Our target is an acyltransferase from Parabacteroides, and what we have may be only one domain of it: MIRTVLLYLLYLKEKFRLRKKVSFRGFTVVYAYRNSRIVWGNKITINSHPLSNLAGMHQRAIIIARDGGTIRIGNGVEMSGMTIYAQRQIEIGERTMIGANTIIMDSDFHPLEAEYRRSTDRSLIRRKAVSIGKDCFIGMNVTICKGTVLGDRCVVGAGSVVCGEFTADCVIGGNPAKVIRECK
And here is the 67-residue minibinder we start from: MRRSLRELFASEEDREIAIRLYRDLLEQFRDAMRAIAGGDDDALSPDEIEEFAEVLAAAYELYEMAR

Co-folded model of the target and the binder:
């Protein structure tokens, strides 16, 4: 299918363009649609080959900005087989680690009202920026909902569904995620 | 121009992406050539240039199908 070839060439284009800033470990789905952008820091590592993380990665890494969305990835960020899909703004602070299969989204992708859900009017979609601080550790299989704010040095337990705002130095877990304790 | 080749794309959006890809790669090529001419530290090596050319050629094929 031409779509797969297109995605692979888009990946190779970014791999060449970012060769001094980003280490792409395997085919990564990466694209910024019209009026959207991905802003890259330095010393970023993305593990995208399923066998490049033996803790159980089951997808390639996906990084998509669309509908005027912006993704900002800080220096030293390390990520594995995750989805970052922005339609507003997603910021990831320096040296944050994101575990495999984790999903970070700043959008509902569809209107919430059943009456409008099949509408093609993308202005009806609710979006709210996501901000993840520096030196965070986001576990595997986490879902980060639109509007989430994580302060610096937070730890998010594997399998959590994170919605809302959390101050720095918290260990967070569960669905919905709550503060479990303070980091030391 | 072969209109039926355009229909091999899953959507109009994919066709537009293919066109942008080729144009972006051409811009990257110009930047790469300027870096080589200027003796820049991050200039592409001969092996990297060869790999780039293969990617550019493949993107050109998709561009021709899309336009």
Every structure and every binding effect I describe is computed, and none of it has been measured.

The first mutant carries D24Q and A58L. In the baseline, the binder's Asp24, on helix 1, sits against the target's Lys13, and the binder's Ala58, on helix 2, rests against the target's Leu9. With D24Q and A58L, the overall complex is predicted to be more loosely bound. Gln24 still reaches Lys13 and Leu58 still reaches Leu9. Elsewhere, the binder's Asp42 picks up a salt bridge with target Lys20, while its Glu51 loses touch with target Phe16. One plausible reason is charge: glutamine is neutral, so the negative group facing Lys13 is gone. The two substitutions came together, though, so we can't split the blame. The baseline stays as it was.

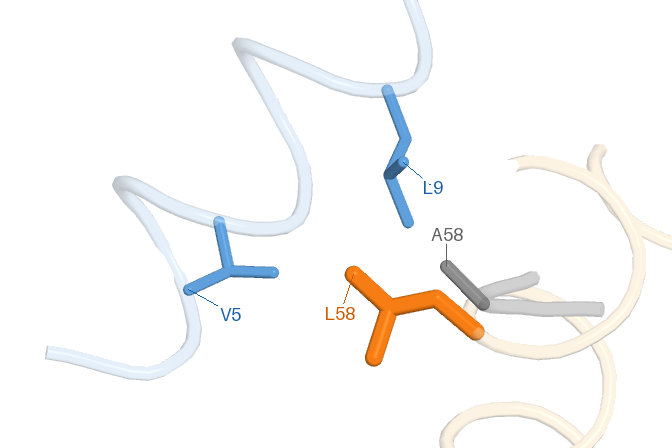
Close-up of A58L, with the old side chain in gray, the new one in orange, and the target's Val5 and Leu9 in blue. In every panel, a dashed line is a polar contact in that particular model; some don't hold up in repeat predictions, and the text doesn't count them.

The next mutant goes back to the baseline and takes S11A and L25R. Ser11 lies in the binder's N-terminal loop and has no lasting contact with the target. Leu25 is on helix 1, against target Lys13. Now, when it comes to S11A and L25R, predicted binding to the target gets much worse. The model no longer settles on a dependable placement, so there are no new contacts to read. My inference is that L25R is the likelier problem, because it brings a positive charge to a spot beside a lysine. The baseline is unchanged.

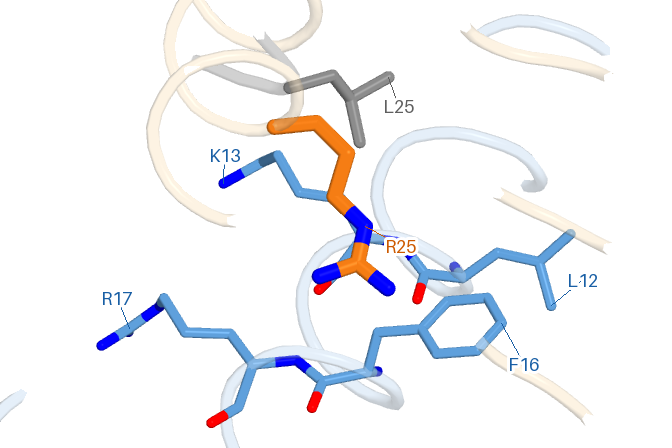
Close-up of L25R, laid onto the earlier design's pose, with the target's Leu12, Lys13, Phe16 and Arg17 drawn.

Now L8I with A18V. The binder's Leu8, in the N-terminal loop, leans on target Ile2. Ala18, on helix 1, only grazes target Leu6. Record: substitution set L8I, A18V; standing against the baseline: predicted to underperform it. Ile8 loses its hold on Ile2. Val18 does make firmer contact with Leu6, but the binder's Asp14 gives up its packing against target Arg3 and Leu6. Perhaps the extra bulk at position 18 disturbs its neighborhood, though the pair can't be separated here. We keep the same baseline.

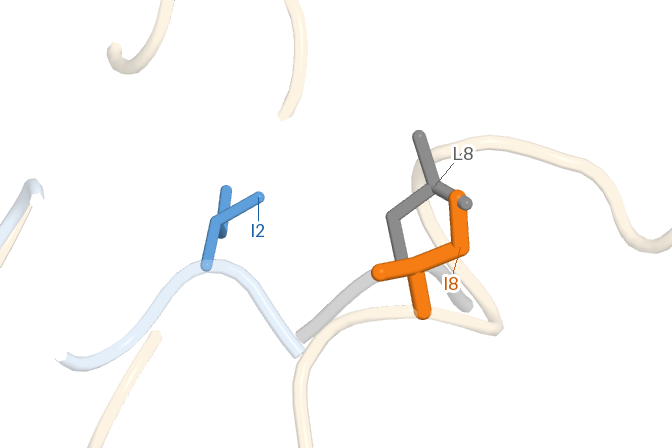
Close-up of L8I, with the target's Ile2 drawn.

Position 8 comes up again, this time as L8Q, together with Q28M. Leu8 touches target Ile2, as before. Gln28 sits further along helix 1, against target Arg17. If this binder is edited by L8Q and Q28M, it is expected to bind the target more strongly. Gln8 keeps the contact with Ile2, and Met28 now covers both Lys13 and Arg17. A plausible reason is that methionine's long, nonpolar chain lies well along the greasy stems of those two residues. Both substitutions are carried forward, so Gln8 and Met28 are now part of the baseline.

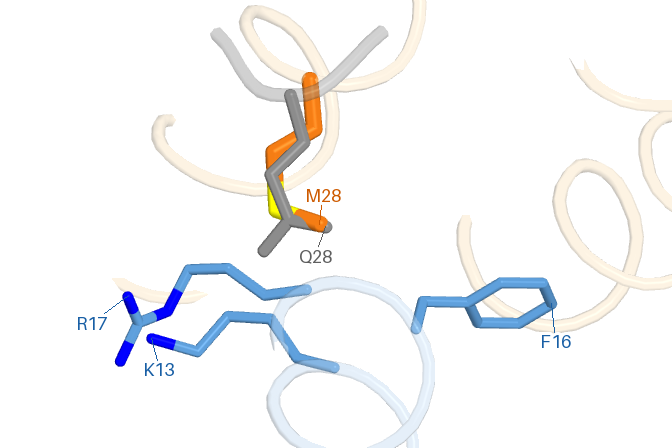
Close-up of Q28M, with the target's Lys13, Phe16 and Arg17 drawn.

On that new baseline we try R20D and E48Q. The binder's Arg20, on helix 1, hydrogen-bonds to target Tyr31. Glu48, on helix 2, brushes target Phe16 and little more. With R20D and E48Q, the overall complex is predicted to be about as tightly bound as before. Asp20 finds no lasting partner, and Gln48 makes only light contact with Phe16 and Arg19. So a hydrogen bond disappears at little predicted cost, which suggests it wasn't contributing much. The baseline doesn't move.

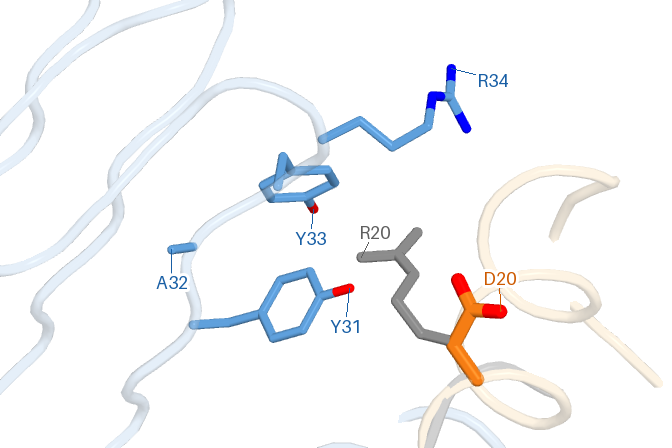
Close-up of R20D, with the target's Tyr31, Ala32, Tyr33 and Arg34 drawn.

Next, A18M and L21S, both on helix 1. Ala18 just grazes target Leu6. Leu21 is far more involved, touching target Leu9, Leu10 and Lys13. Now, when it comes to A18M and L21S, predicted binding gets much worse. Met18 reaches Leu6 and Leu9, but Ser21 keeps only Lys13. There is some reshuffling too: the binder's Ala59 gains Leu9 and its Leu62 swaps Leu6 for Ile2, while Gln8 lets go of Ile2 and Ala58 lets go of Leu9. The likely reason is that serine is too small and too polar to fill leucine's place among the target's leucines. The baseline holds.

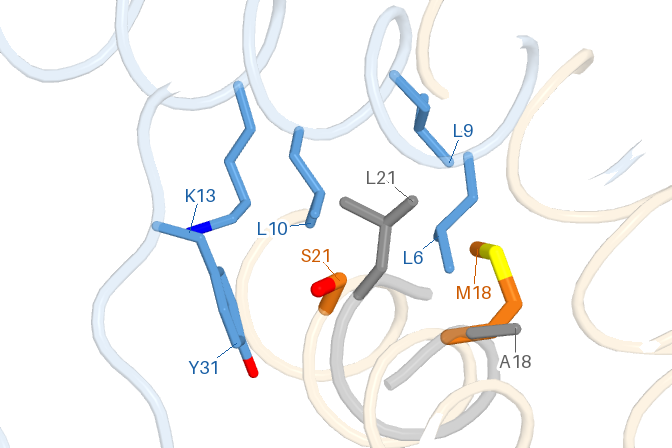
Close-up of A18M and L21S, with the target's Leu6, Leu9, Leu10, Lys13 and Tyr31 drawn.

Over to helix 2, with E51L and A59I. Glu51 has a passing contact with target Phe16, and Ala59 has a similarly slight one with target Leu9. Record: substitution set E51L, A59I; standing against the baseline: predicted to underperform it by a wide margin. Leu51 has no lasting contact. Ile59 does press against Leu9, and the binder's Met28 gains Phe16. But three contacts go: Asp14 with Leu6, Leu44 with Arg19, and Val55 with Leu12. One reading is that a bulkier residue at 59 crowds the helix and costs contacts elsewhere. We stay with the same baseline.

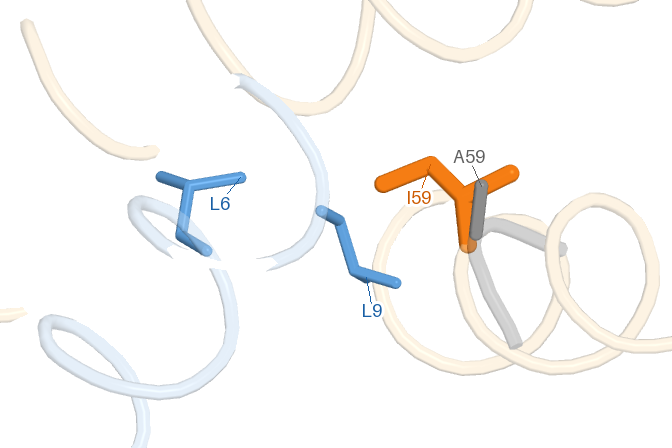
Close-up of A59I, with the target's Leu6 and Leu9 drawn.

Now two aromatics on helix 1, E13Y and L21W. The binder's Glu13 lies against target Tyr33 and forms a salt bridge with target Arg66. Leu21 has its trio of Leu9, Leu10 and Lys13. If this binder is edited by E13Y and L21W, it is predicted to bind the target far less strongly. The placement becomes unreliable, so the new side chains can't be assigned contacts. Two plain suspects are the lost negative charge opposite Arg66 and the sheer size of tryptophan, and this mutant can't tell us which matters more. The baseline remains.

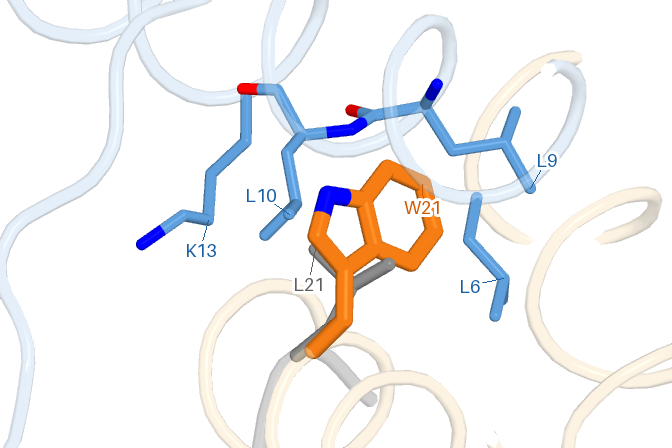
Close-up of L21W, with the target's Leu6, Leu9, Leu10 and Lys13 drawn.

Back to the N-terminal loop for R3E and Q8L. The binder's own Arg3 has no lasting contact with the target, and Gln8 touches target Ile2. With R3E and Q8L, the overall complex seems, by prediction, about as tightly bound. Glu3 is as uninvolved as the arginine was, and Leu8 rests on Ile2 just as Gln8 did. With the contacts preserved, a flat result is easy to accept. It also hints that glutamine and leucine are nearly interchangeable at position 8, though R3E came along for the ride. The baseline keeps Arg3 and Gln8.

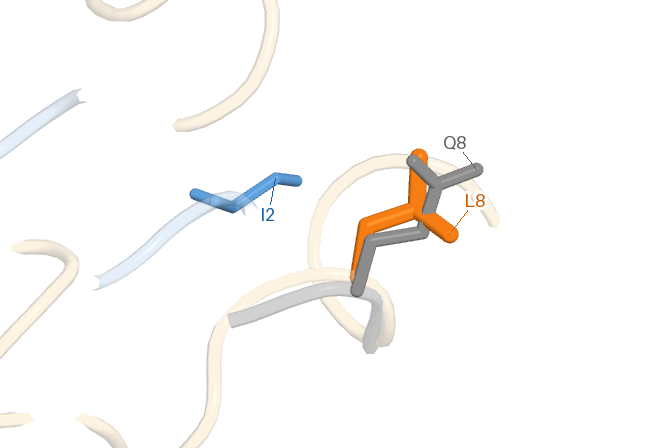
Close-up of Q8L, with the target's Ile2 drawn.

Here is L21F with A58L. Leu21 still touches target Leu9, Leu10 and Lys13, and Ala58, across on helix 2, sits against Leu9. Now, when it comes to L21F and A58L, predicted binding to the target gets much worse. Again the model gives no placement we can trust, so the contacts don't explain the fall. A reasonable guess is crowding, since both new side chains are larger and both positions face Leu9. The baseline is untouched.

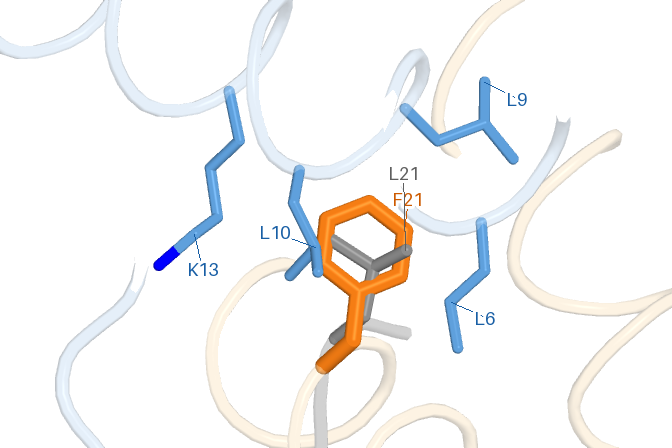
Close-up of L21F, with the target's Leu6, Leu9, Leu10 and Lys13 drawn.

The next mutant pairs E13D with L62F. Glu13 has its contact with target Tyr33 and its salt bridge with Arg66. Leu62, on helix 2, lies against target Leu6 and Leu9. Record: substitution set E13D, L62F; standing against the baseline: predicted to underperform it. Asp13 keeps both of the old interactions, and Phe62 touches more than leucine did, adding Ile2 and Val5. Meanwhile Gln8 loses Ile2 and the binder's Ile17 loses Tyr33. So extra contact at 62 doesn't pay here, and perhaps the larger ring disturbs its surroundings. We keep the baseline.

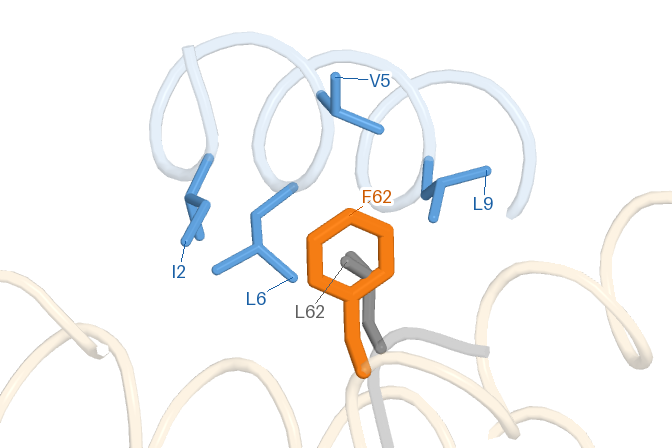
Close-up of L62F, with the target's Ile2, Val5, Leu6 and Leu9 drawn.

Now D14N and E51G. The binder's Asp14, on helix 1, makes a salt bridge with target Arg3 and rests on Leu6. Glu51 barely meets Phe16. If this binder is edited by D14N and E51G, it is predicted to bind the target less strongly. Asn14 keeps Leu6 and a hydrogen bond to Arg3, but the salt bridge is gone, and Gly51 contacts nothing for long. Glu13 gains a salt bridge with Arg3 and a hydrogen bond to Tyr33, and Arg20 settles against Tyr31. On the other side, Ile17 loses Tyr33 and Leu62 loses Leu9. The simplest inference is that neutral asparagine is a weaker partner for a positively charged arginine. The baseline stands.

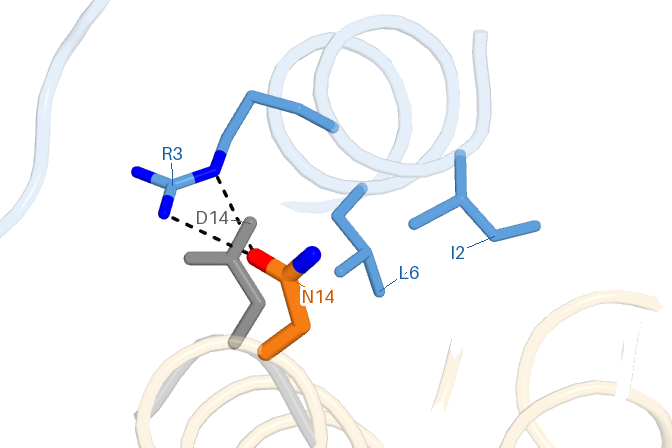
Close-up of D14N, with the target's Ile2, Arg3 and Leu6 drawn.

L21Q and A59L come next. Leu21 has the same three target neighbors, Leu9, Leu10 and Lys13, and Ala59 has its light touch on Leu9. With L21Q and A59L, the overall complex is predicted to be much more loosely bound. There's no reliable placement, so no contacts to compare. Glutamine is close to leucine in size but polar, which probably suits the target's leucines poorly, and the added bulk at 59 may hurt as well. The baseline is as before.

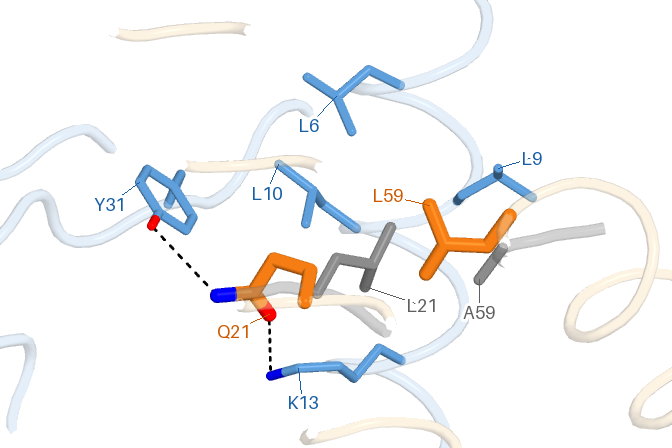
Close-up of L21Q and A59L, with the target's Leu6, Leu9, Leu10, Lys13 and Tyr31 drawn.

Now E16L with L44P. The binder's Glu16, on helix 1, forms a salt bridge with target Arg34. Leu44, in the loop between the helices, rests against target Arg19. Now, when it comes to E16L and L44P, predicted binding to the target gets better. Leu16 has no lasting contact, so that salt bridge is lost. But Pro44 covers both Phe16 and Arg19, Met28 adds Phe16, and the binder's Glu48 forms a salt bridge with Arg19. It may be that this fuller nonpolar cover around Phe16 outweighs the lost charge pair. Both substitutions are carried forward, and the baseline now has Leu16 and Pro44.

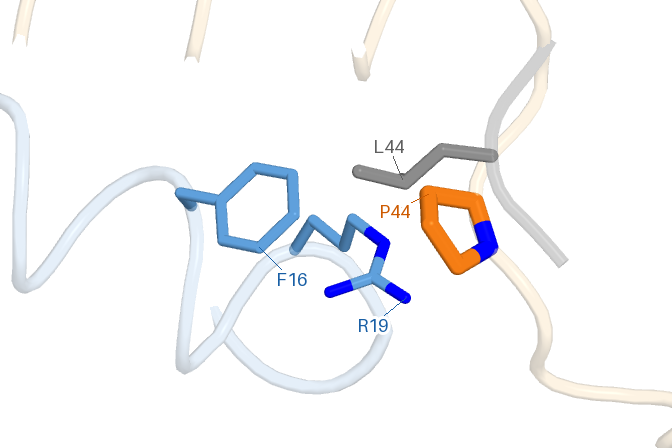
Close-up of L44P, with the target's Phe16 and Arg19 drawn.

From there, D14E and L62H. Asp14 has its salt bridge with target Arg3 and its contact with Leu6, and Leu62 touches Leu6 and Leu9. Record: substitution set D14E, L62H; standing against the baseline: predicted to underperform it. Glu14 holds on to Arg3 and Leu6, and even adds a hydrogen bond to Arg3's backbone. His62 touches Val5 and Leu6 but gives up Leu9, and Ile17 loses both Leu6 and Tyr33. Since the charge at 14 survives, the more polar histidine in a greasy patch looks like the likelier cost. The baseline stays put.

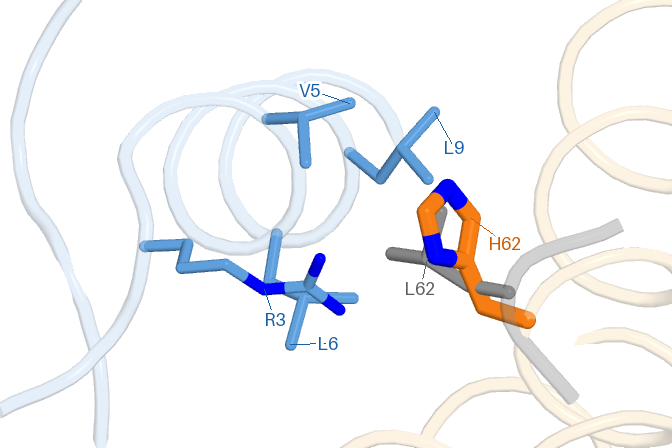
Close-up of L62H, with the target's Arg3, Val5, Leu6 and Leu9 drawn.

Both positions in the next mutant are familiar: E13L and L62M. Glu13 pairs with target Arg66 and lies against Tyr33, while Leu62 sits on Leu6 and Leu9. If this binder is edited by E13L and L62M, it is predicted to bind the target less strongly. Leu13 keeps Tyr33 but can't form the salt bridge. Met62 keeps both leucines and adds Val5, and Ile17 loses Tyr33. Losing the negative charge opposite Arg66 is the plainest explanation. The baseline is kept.

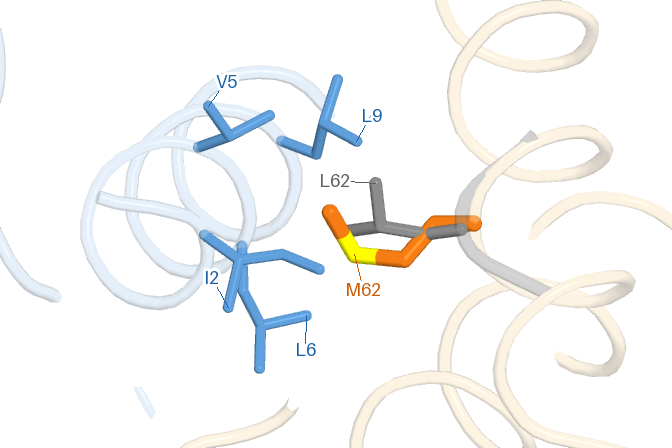
Close-up of L62M, with the target's Ile2, Val5, Leu6 and Leu9 drawn.

Now D41P and E48Q. Asp41, in the loop between the helices, has no lasting contact, while Glu48 now holds its salt bridge with target Arg19. With D41P and E48Q, the overall complex is predicted to be about as tightly bound. Pro41 just grazes Lys20, and Gln48 has only light contact with Phe16 and Arg19. So the salt bridge goes without a clear predicted penalty, perhaps because it adds little at this spot. The baseline doesn't change.

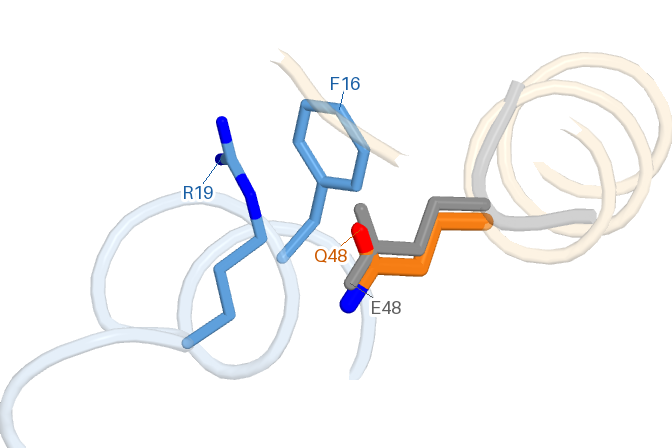
Close-up of E48Q, with the target's Phe16 and Arg19 drawn.

And now R20D with I49M. Arg20 hydrogen-bonds to target Tyr31, and Ile49, on helix 2, has no lasting contact. Now, when it comes to R20D and I49M, predicted binding to the target stays about where it was. Asp20 forms a salt bridge with target Arg34, as opposite charges can, and Met49 reaches Phe16. One interaction seems to be traded for others of similar worth. The baseline keeps Arg20 and Ile49.

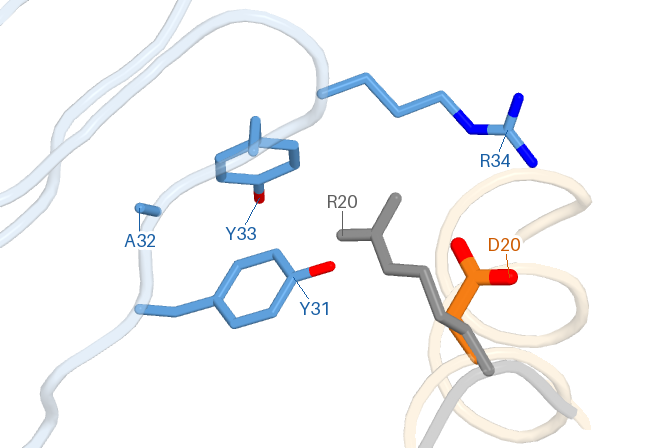
Close-up of R20D, with the target's Tyr31, Ala32, Tyr33 and Arg34 drawn.

That was the last mutant, so the overall best by prediction is the baseline we end on: the starting design plus L8Q, Q28M, E16L and L44P. Here it is in full: MRRSLREQFASEEDRLIAIRLYRDLLEMFRDAMRAIAGGDDDAPSPDEIEEFAEVLAAAYELYEMAR

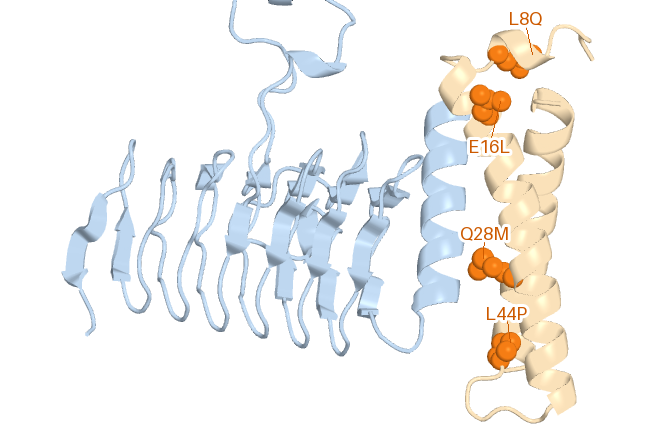
The whole final complex, with the target in pale blue, the binder in pale orange, and the side chains that differ from the start as orange spheres.

So what does this target want from a binder, as far as the predictions go? At the center they favor a leucine at 21, against target Leu9, Leu10 and Lys13. Serine, glutamine, phenylalanine and tryptophan all come with large predicted losses, though each had a companion substitution. Nearby, they favor leucine at 25, and it looks wise to avoid positive charge beside Lys13.

On helix 2, they favor leucine at 62, where phenylalanine, methionine and histidine all sit in weaker mutants, even when they gain contacts. They also favor small alanines at 58 and 59. Bulkier replacements never help there, but none was tested alone.

Around the edge, the target is rich in positive charge, and the predictions favor acids at chosen spots: Glu13 facing Arg66, and Asp14 facing Arg3. Asp24 near Lys13 probably belongs with them, on thinner evidence. Not every charge pair matters, though. Glu16 and Glu48 can each lose theirs in mutants that hold level or improve.

Near Phe16, Arg17 and Arg19, nonpolar cover seems welcome, with Met28 and Pro44 both present in improved designs. Met28 has the better claim to its gain, since position 8 seems to tolerate either glutamine or leucine. Pro44 arrived with Leu16, so that credit stays shared. Position 20 looks forgiving as well. The advice, then, is to protect the leucine core, keep the helix 2 alanines small, place acids opposite Arg3 and Arg66, and do the exploring at the rim.